Mutating a minibinder against PTS fructose transporter subunit IIA

The target, from Paenibacillus (possibly one domain of the protein): MLITELLDKNYIELNLKGSTKQAVISELGDLLMNGGALTDQAKYENAVLAREEEASTGIGFGIAIPHGKSEGVAKPAIALGIKREGLDWESIDDEDATIIFMLAIPQHQAGNEHLKVLQQLSRKLVDDDFRAALAAAADKDEIYSLLSQIAV

The starting 71-residue binder: MKYTKEELIERFFEFAEKAPSKDASREEKIEFIKSLGKLYAEIGSELGEEDKEEINILKFVAQAIYYEIFN

Predicted starting complex, target first:
Amino acid sequence: MLITELLDKNYIELNLKGSTKQAVISELGDLLMNGGALTDQAKYENAVLAREEEASTGIGFGIAIPHGKSEGVAKPAIALGIKREGLDWESIDDEDATIIFMLAIPQHQAGNEHLKVLQQLSRKLVDDDFRAALAAAADKDEIYSLLSQIAV
Amino acid sequence: MKYTKEELIERFFEFAEKAPSKDASREEKIEFIKSLGKLYAEIGSELGEEDKEEINILKFVAQAIYYEIFN
Repeated sequence: MLITELLDKNYIELNLKGSTKQAVISELGDLLMNGGALTDQAKYENAVLAREEEASTGIGFGIAIPHGKSEGVAKPAIALGIKREGLDWESIDDEDATIIFMLAIPQHQAGNEHLKVLQQLSRKLVDDDFRAALAAAADKDEIYSLLSQIAV
Repeated sequence: MKYTKEELIERFFEFAEKAPSKDASREEKIEFIKSLGKLYAEIGSELGEEDKEEINILKFVAQAIYYEIFN
């Protein structure tokens, strides 16, 4: 599975408005639902929140990667949101999250599909230049282009 | 010849890609997680405090694998 198969400019929000983790997850869930990636938004978001309860997905560097595998997901997808003011995601480095990647994976998808996506994304996020370019991106087209550089 | 930070990180991800499916035997899953944890610890001992954030990303990946193959 290629990361580019999960991407859509309609899944990108440059100015997240939510002031809590739950509100941001719902805001990104709206994008996925409106774009046709979800069949049951509440069920998907509950799966994301349940995963967050196991261990925070705030990985540091101002990044969080909420994710969920759910029967409410019709097709694999990634939503990306920017919260410029920062949001407490209980990150391991105690820094706020400003870039949120939210992954949606169907419950019955065979194999380790979301692990492949998480690994590909995490591998790229280790790169200081990639993170700096992402933070400096001016519009959805630039963000989409940057994410399209993530190879299988 | 010594491994660079980039080479250590690449070795972690190459091993992580071999994660067993959730249908694999419990023994296979446990052995994989132990090996991944050993590799993670080895990388952490080679890298210093200045690379703490990169080490945290590797921890996140290891935790995600554990969660998926056992749930």

The site combined a helical stretch of the target, from H114 to V126, with loop residues such as I59, F61 and I65. Target R51, K69 and D93 were among its charged residues. The binder faced it mainly with helices 1 and 3. All structures and outcomes here were computed, and none was measured in an assay.

Each variant was built on, and compared with, the working design, meaning the best one so far. Mutations always refer to the binder.

1. A16Q+E17K+F60A. A16 and E17 had backbone hydrogen bonds to target Q119, E17 paired with target R123, and F60 lay against target T57, I59, I65, H67 and L118. The variant was less likely to bind, by the model, and had no reliable pose. Removing the ring and putting lysine near an arginine were both plausible costs.

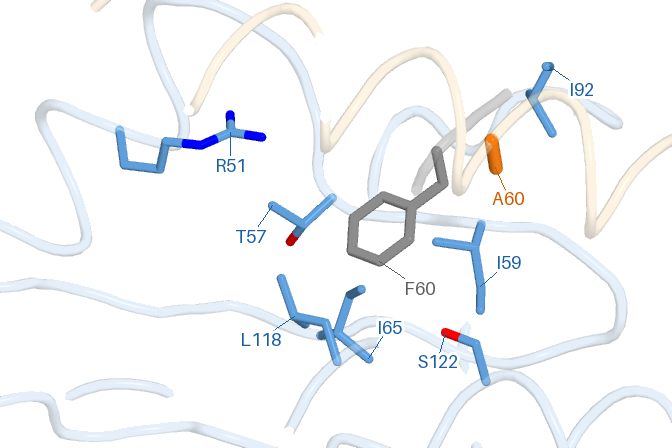
F60A near target I59, I65 and L118, with the old side chain gray, the new one orange and target residues blue. Each close-up shows one of several predicted models, with close polar atoms joined by dashes; the text goes by what most predictions agree on, which may be fewer bonds.

2. E10Q+F13E+F60M. E10 formed a salt bridge with target R123, F13 rested on target Q119, S122 and R123, and F60 occupied its largely hydrophobic patch. Predicted binding weakened. The model could not place this binder confidently, perhaps because a charge pair and both aromatic rings went at once.

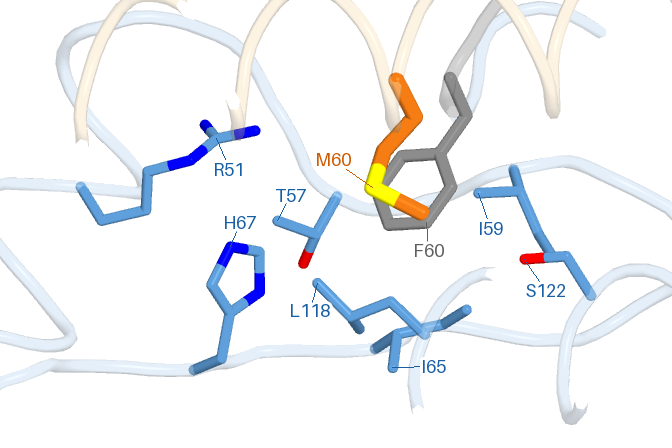
F60M beside target I59, I65, H67 and L118.

3. E54I+F60Q+Y67N. Binder E54 touched target V126 near the like charge of target D128, F60 sat as before, and Y67 leaned on target R51 and E54. These mutations were predicted to strengthen binding and were carried forward. I54 contacted target F61 and V126, plausibly gaining nonpolar packing while relieving repulsion. Q60 hydrogen-bonded to target R51 and the S56 backbone, while N67 made no lasting contact.

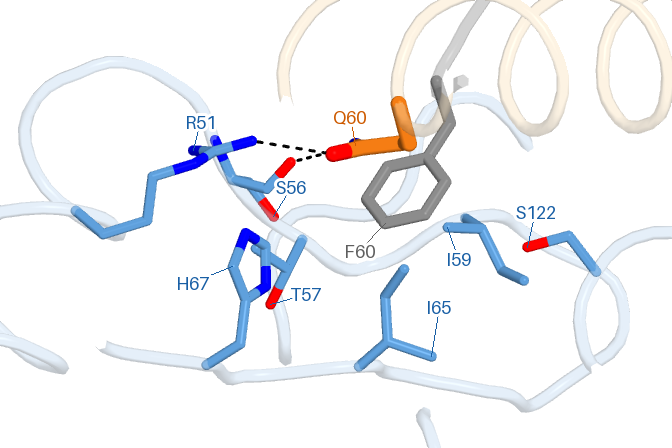
F60Q with target R51, S56 and I59.

4. I9L+E10L+I65L+N71A. I9 grazed target V126, E10 paired with target R123, binder I65 touched target L115, and N71 had no steady partner. The model rated binding much less likely and found no dependable pose. Losing the salt bridge or reshaping the contact with L115 may have contributed.

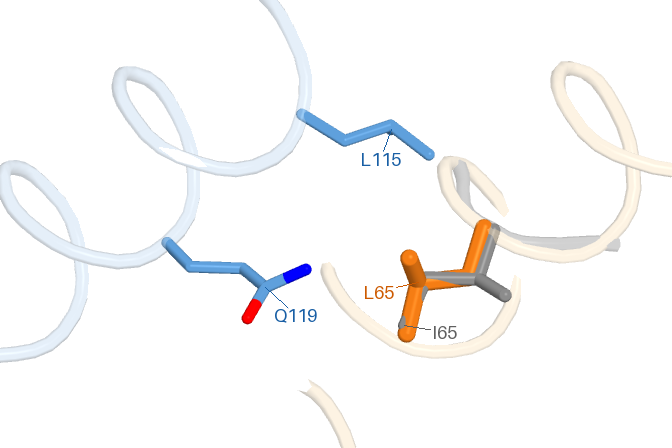
I65L near target L115 and Q119, with the variant laid onto the earlier pose.

5. E6D+Q60F+Q63E+A64S. E6 made no steady contact, Q60 bonded to target R51 and S56, Q63 brushed target R51, and A64 brushed target L115 and L118. Predicted binding strengthened, making this the working design. The restored F60 covered target I59, I65, H67 and L118, while D6, E63 and S64 touched little or nothing. Burying the ring probably outweighed the lost hydrogen bonds, though it was not tested alone.

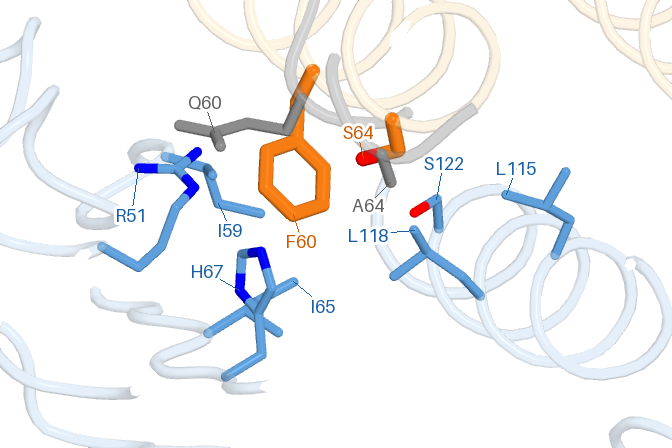
Q60F and A64S among target I59, I65, H67, L115 and L118.

6. F13Y+E17D+E53L. F13 lay along target Q119, S122 and R123, E17 now only skimmed Q119, and E53 touched target F61 and the similarly charged D93. By the model, this variant was less likely to bind. Yet Y13 added hydrogen bonds to target S122 and R123, D17 paired with target K116, and L53 removed the repulsion. The contacts did not explain the loss.

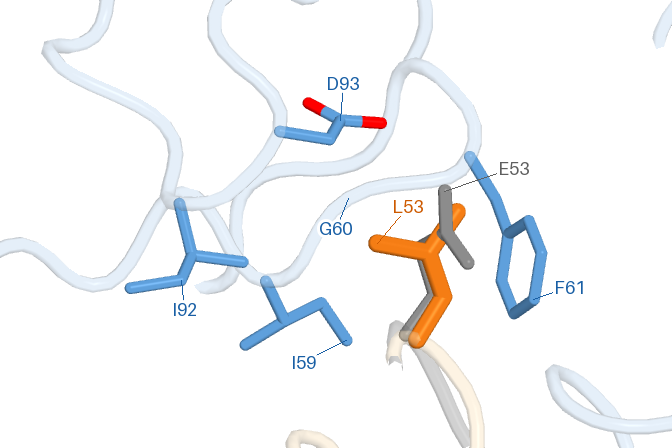
E53L facing target F61 and D93.

7. F13L+P20G+I65W. F13 rested on the target helix, P20 made a backbone hydrogen bond to target N112, and binder I65 met target L115. A large weakening of binding was predicted, with no credible pose. Leucine offers less flat surface, glycine loosens a loop and tryptophan needs room, so any could have mattered.

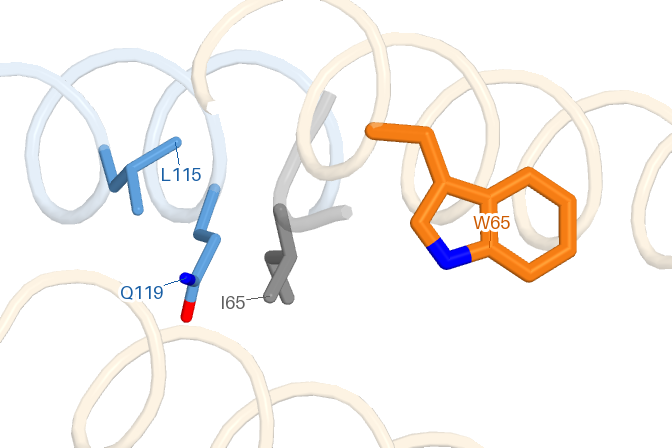
I65W by target L115 and Q119, overlaid on the earlier pose.

8. E10R+A16K+F60Q+E68V. E10 and E68 formed salt bridges with target R123 and K69 respectively, A16 grazed target Q119, and F60 filled its patch. Binding became far less likely in the model, which settled on no pose. Since Q60 had been tolerated in variant 3, removing both acids and adding positive charge seemed the likelier cause.

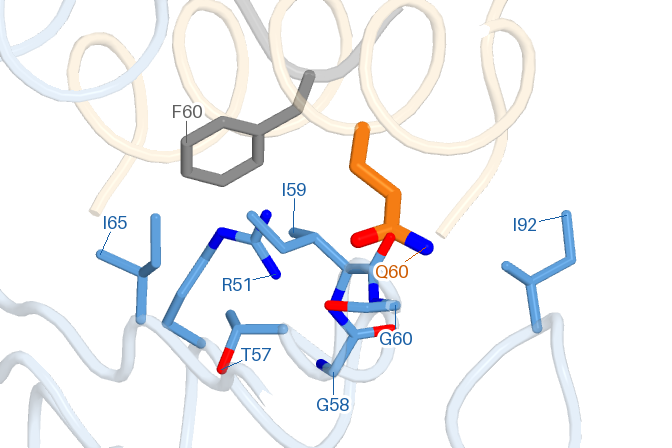
F60Q near target R51, I59 and I65, superposed on the earlier pose.

9. F13T+F60W+I65N. The original residues contacted target Q119, S122 and R123 (F13), the patch around target L118 (F60), and target L115 (binder I65). The mutations were predicted to weaken binding greatly, and the pose was uncertain. Threonine and asparagine probably gave up too much nonpolar surface, and tryptophan may have fitted poorly.

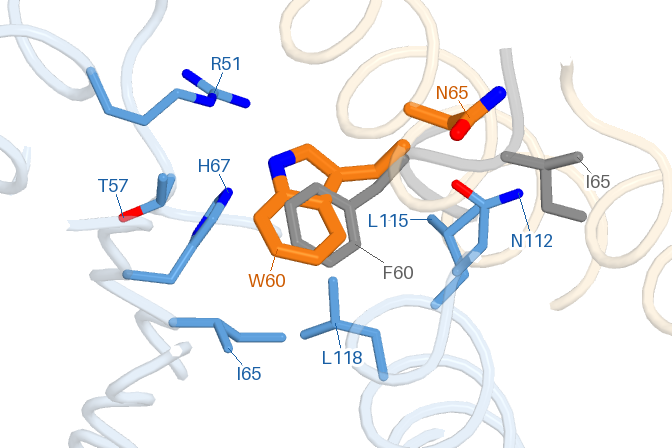
F60W and I65N with target H67, L115 and L118.

10. A16V+K52A+E53K. A16 lightly touched target Q119, while K52 and E53 both lay against target D93. This variant came out less likely to bind in the model. V16 packed against Q119, and K53 formed salt bridges with target D93 and E95. However, A52 lost contact, as did the hydrogen bond from N56 to the target I59 backbone. These losses may have outweighed ion pairs that had to compete with water.

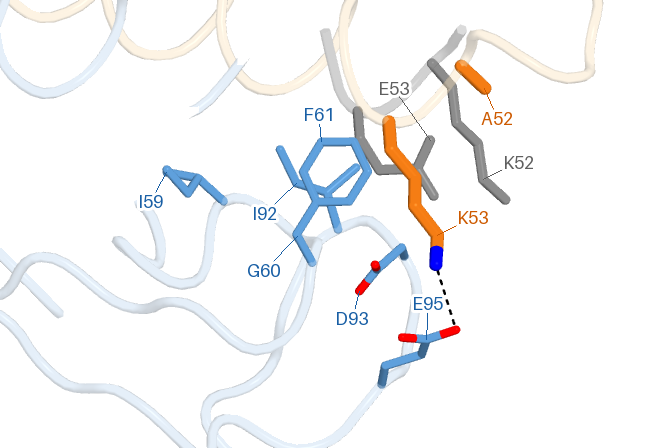
E53K and K52A near target F61, D93 and E95.

11. E53G+A62V+Y66H+E68D. E53 sat by target F61 and D93, A62 and Y66 had no steady contacts, and E68 met target K69 and L115. Predicted binding was essentially unchanged, and the working design stayed. G53 withdrew from D93, and D68 traded the K69 salt bridge for a hydrogen bond to target H114. Gains and losses may have cancelled.

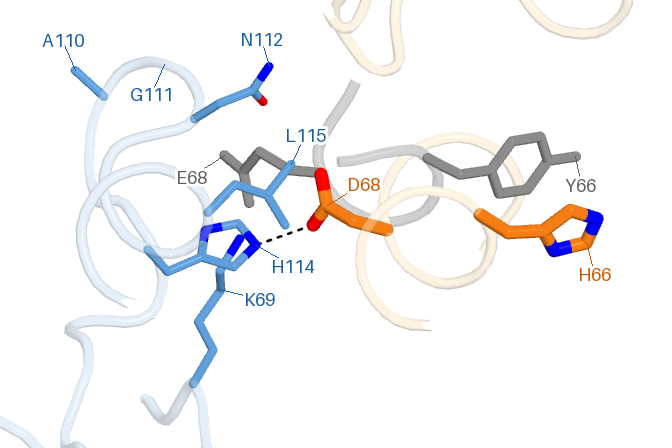
E68D and Y66H near target K69, H114 and L115.

12. F13H+S21E+I57T. F13 lay on the target helix, S21 brushed target N112, and I57 nestled among target I59, F61, S122 and V126. The model judged the variant much less likely to bind. H13 hydrogen-bonded to target Q119 but left S122, T57 kept only target F61 and V126, and E21 stayed peripheral. Making two packing residues smaller and more polar was the probable cost.

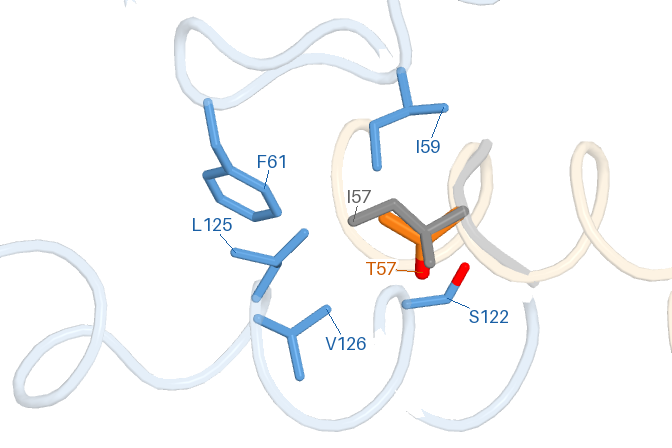
I57T among target I59, F61, S122 and V126.

13. E10D+F13Y+E17R+N56D. E10 paired with target R123, F13 packed beside it, E17 skimmed target Q119, and N56 touched target I92 and bonded to the target I59 backbone. Predicted binding weakened sharply. D10 kept the salt bridge and Y13 bonded to target S122, but F60 slipped off target H67. D56 lost the backbone bond, possibly because aspartate lacks asparagine's donor group, and R17 may have been repelled by R123.

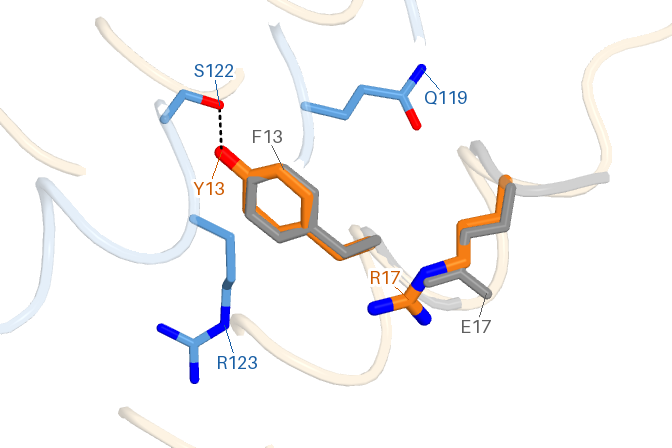
F13Y and E17R against target Q119, S122 and R123.

14. N56W+F60Y+I65R. N56 contacted target I59 and I92, F60 covered its patch, and binder I65 touched target L115. This combination was far less likely to bind, by the model. No trustworthy pose emerged, perhaps because three larger side chains crowded the face of helix 3.

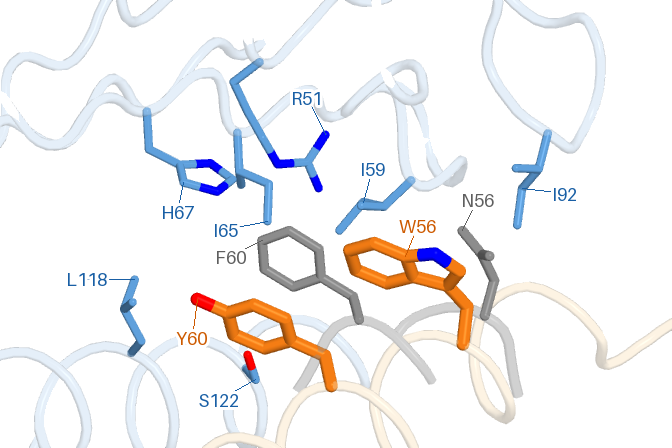
F60Y and N56W near target I59, H67, I92 and L118.

15. F13H+E17T+P20S+N56I. F13 and E17 faced target Q119, P20 bonded through its backbone to target N112, and N56 met target I59 and I92. The prediction was for much weaker binding, without a well-defined pose. The mutations may have disturbed both helices' contacts and the loop together.

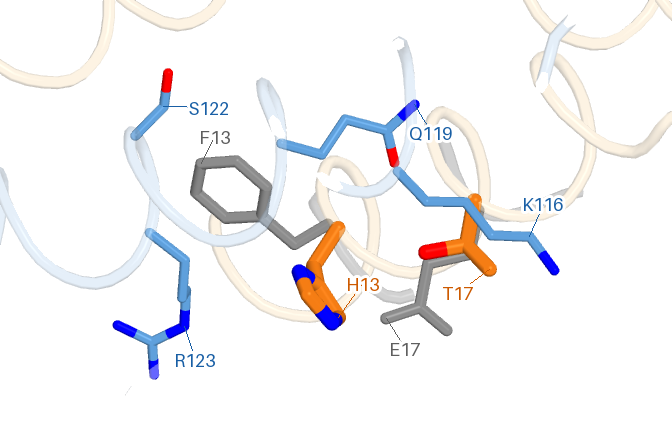
F13H and E17T by target Q119, S122 and R123, laid onto the earlier pose.

16. E53G+N67Y+E68D. E53 sat near target F61 and D93, N67 had no steady partner, and E68 contacted target K69 and L115. The model found this variant far more likely to bind, and it became the working design. The restored Y67 lay on target R51 and E54, D68 engaged target K69, H114 and L115, and S64 now hydrogen-bonded to target R51. Since E53G+E68D had appeared in the neutral variant 11, the tyrosine was the likeliest source of the gain, although that variant's other mutations blurred the comparison.

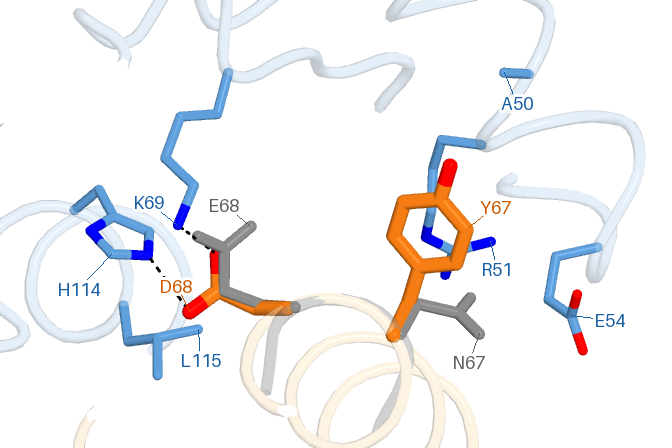
E68D and N67Y with target R51, E54, K69 and H114, the old binder laid onto the new pose.

17. E10D+E17V+N56V+I57V. E10 paired with target R123, E17 had a backbone bond to target Q119, N56 touched target I92, and I57 met target F61, S122 and V126. Binding was predicted to weaken markedly. D10, V56 and V57 kept those partners, but V17 lost its bond, I54 left target V126, and S64 left target L118. Valine's modest helix propensity may have contributed, though the contacts hardly explained so large a drop.

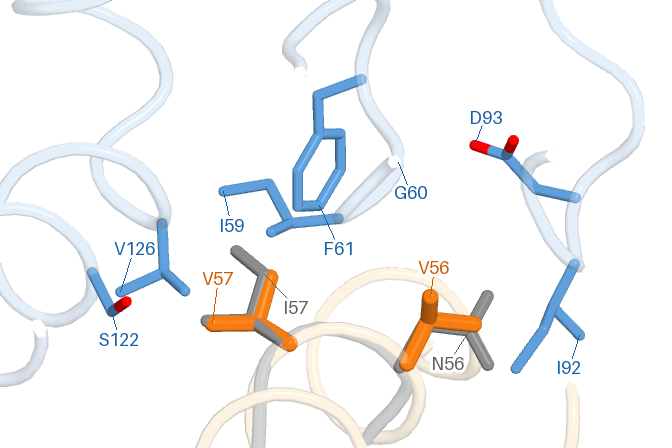
I57V and N56V near target I59, F61, I92 and V126.

18. E17D+S21A+F60D+E63R. E17 bonded to target Q119, S21 grazed target N112, F60 filled its patch, and E63 brushed target R51, A55 and S56. Modelled binding was much weaker, and no convincing pose remained. Placing aspartate against hydrophobic residues was probably costly, as arginine near R51 may have been.

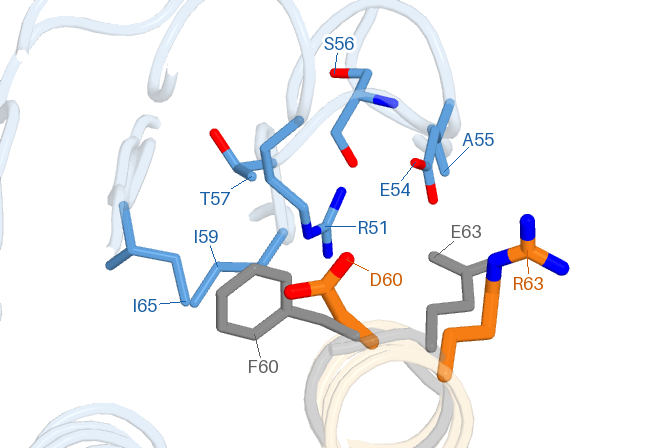
F60D and E63R near target R51, S56, I59 and I65.

The best design overall was variant 16, which carried E6D+E53G+E54I+Q63E+A64S+E68D relative to the start. It had a confidently modelled interface and was predicted to be far more likely to bind.

Its sequence: MKYTKDELIERFFEFAEKAPSKDASREEKIEFIKSLGKLYAEIGSELGEEDKGIINILKFVAESIYYDIFN

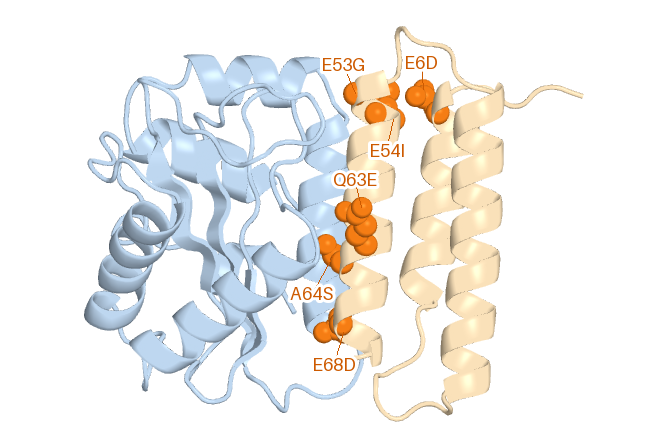
The final complex, with the target pale blue, the binder pale orange and side chains differing from the start as orange spheres.

The predictions favored a nonpolar core: binder F13 on target Q119, S122 and R123, binder I54 and I57 around target V126, and binder F60 over target I59, I65, H67 and L118. Glutamine was tolerated at 60, but phenylalanine appeared preferable. At the edges, they favored binder Y67 on target R51 and E54, S64 bonding to target R51, and the acids E10 and D68 facing target R123 and K69. Binder A16, E17 and A19 added backbone bonds to target Q119 and N112.

Every variant replacing binder E10, F13, E17, N56, I57 or I65 fared worse in the model, although always alongside other mutations. The predictions argued against shrinking the core residues, charging position 60, placing positive charge near target R123, or expecting extra polar contacts alone to improve a design.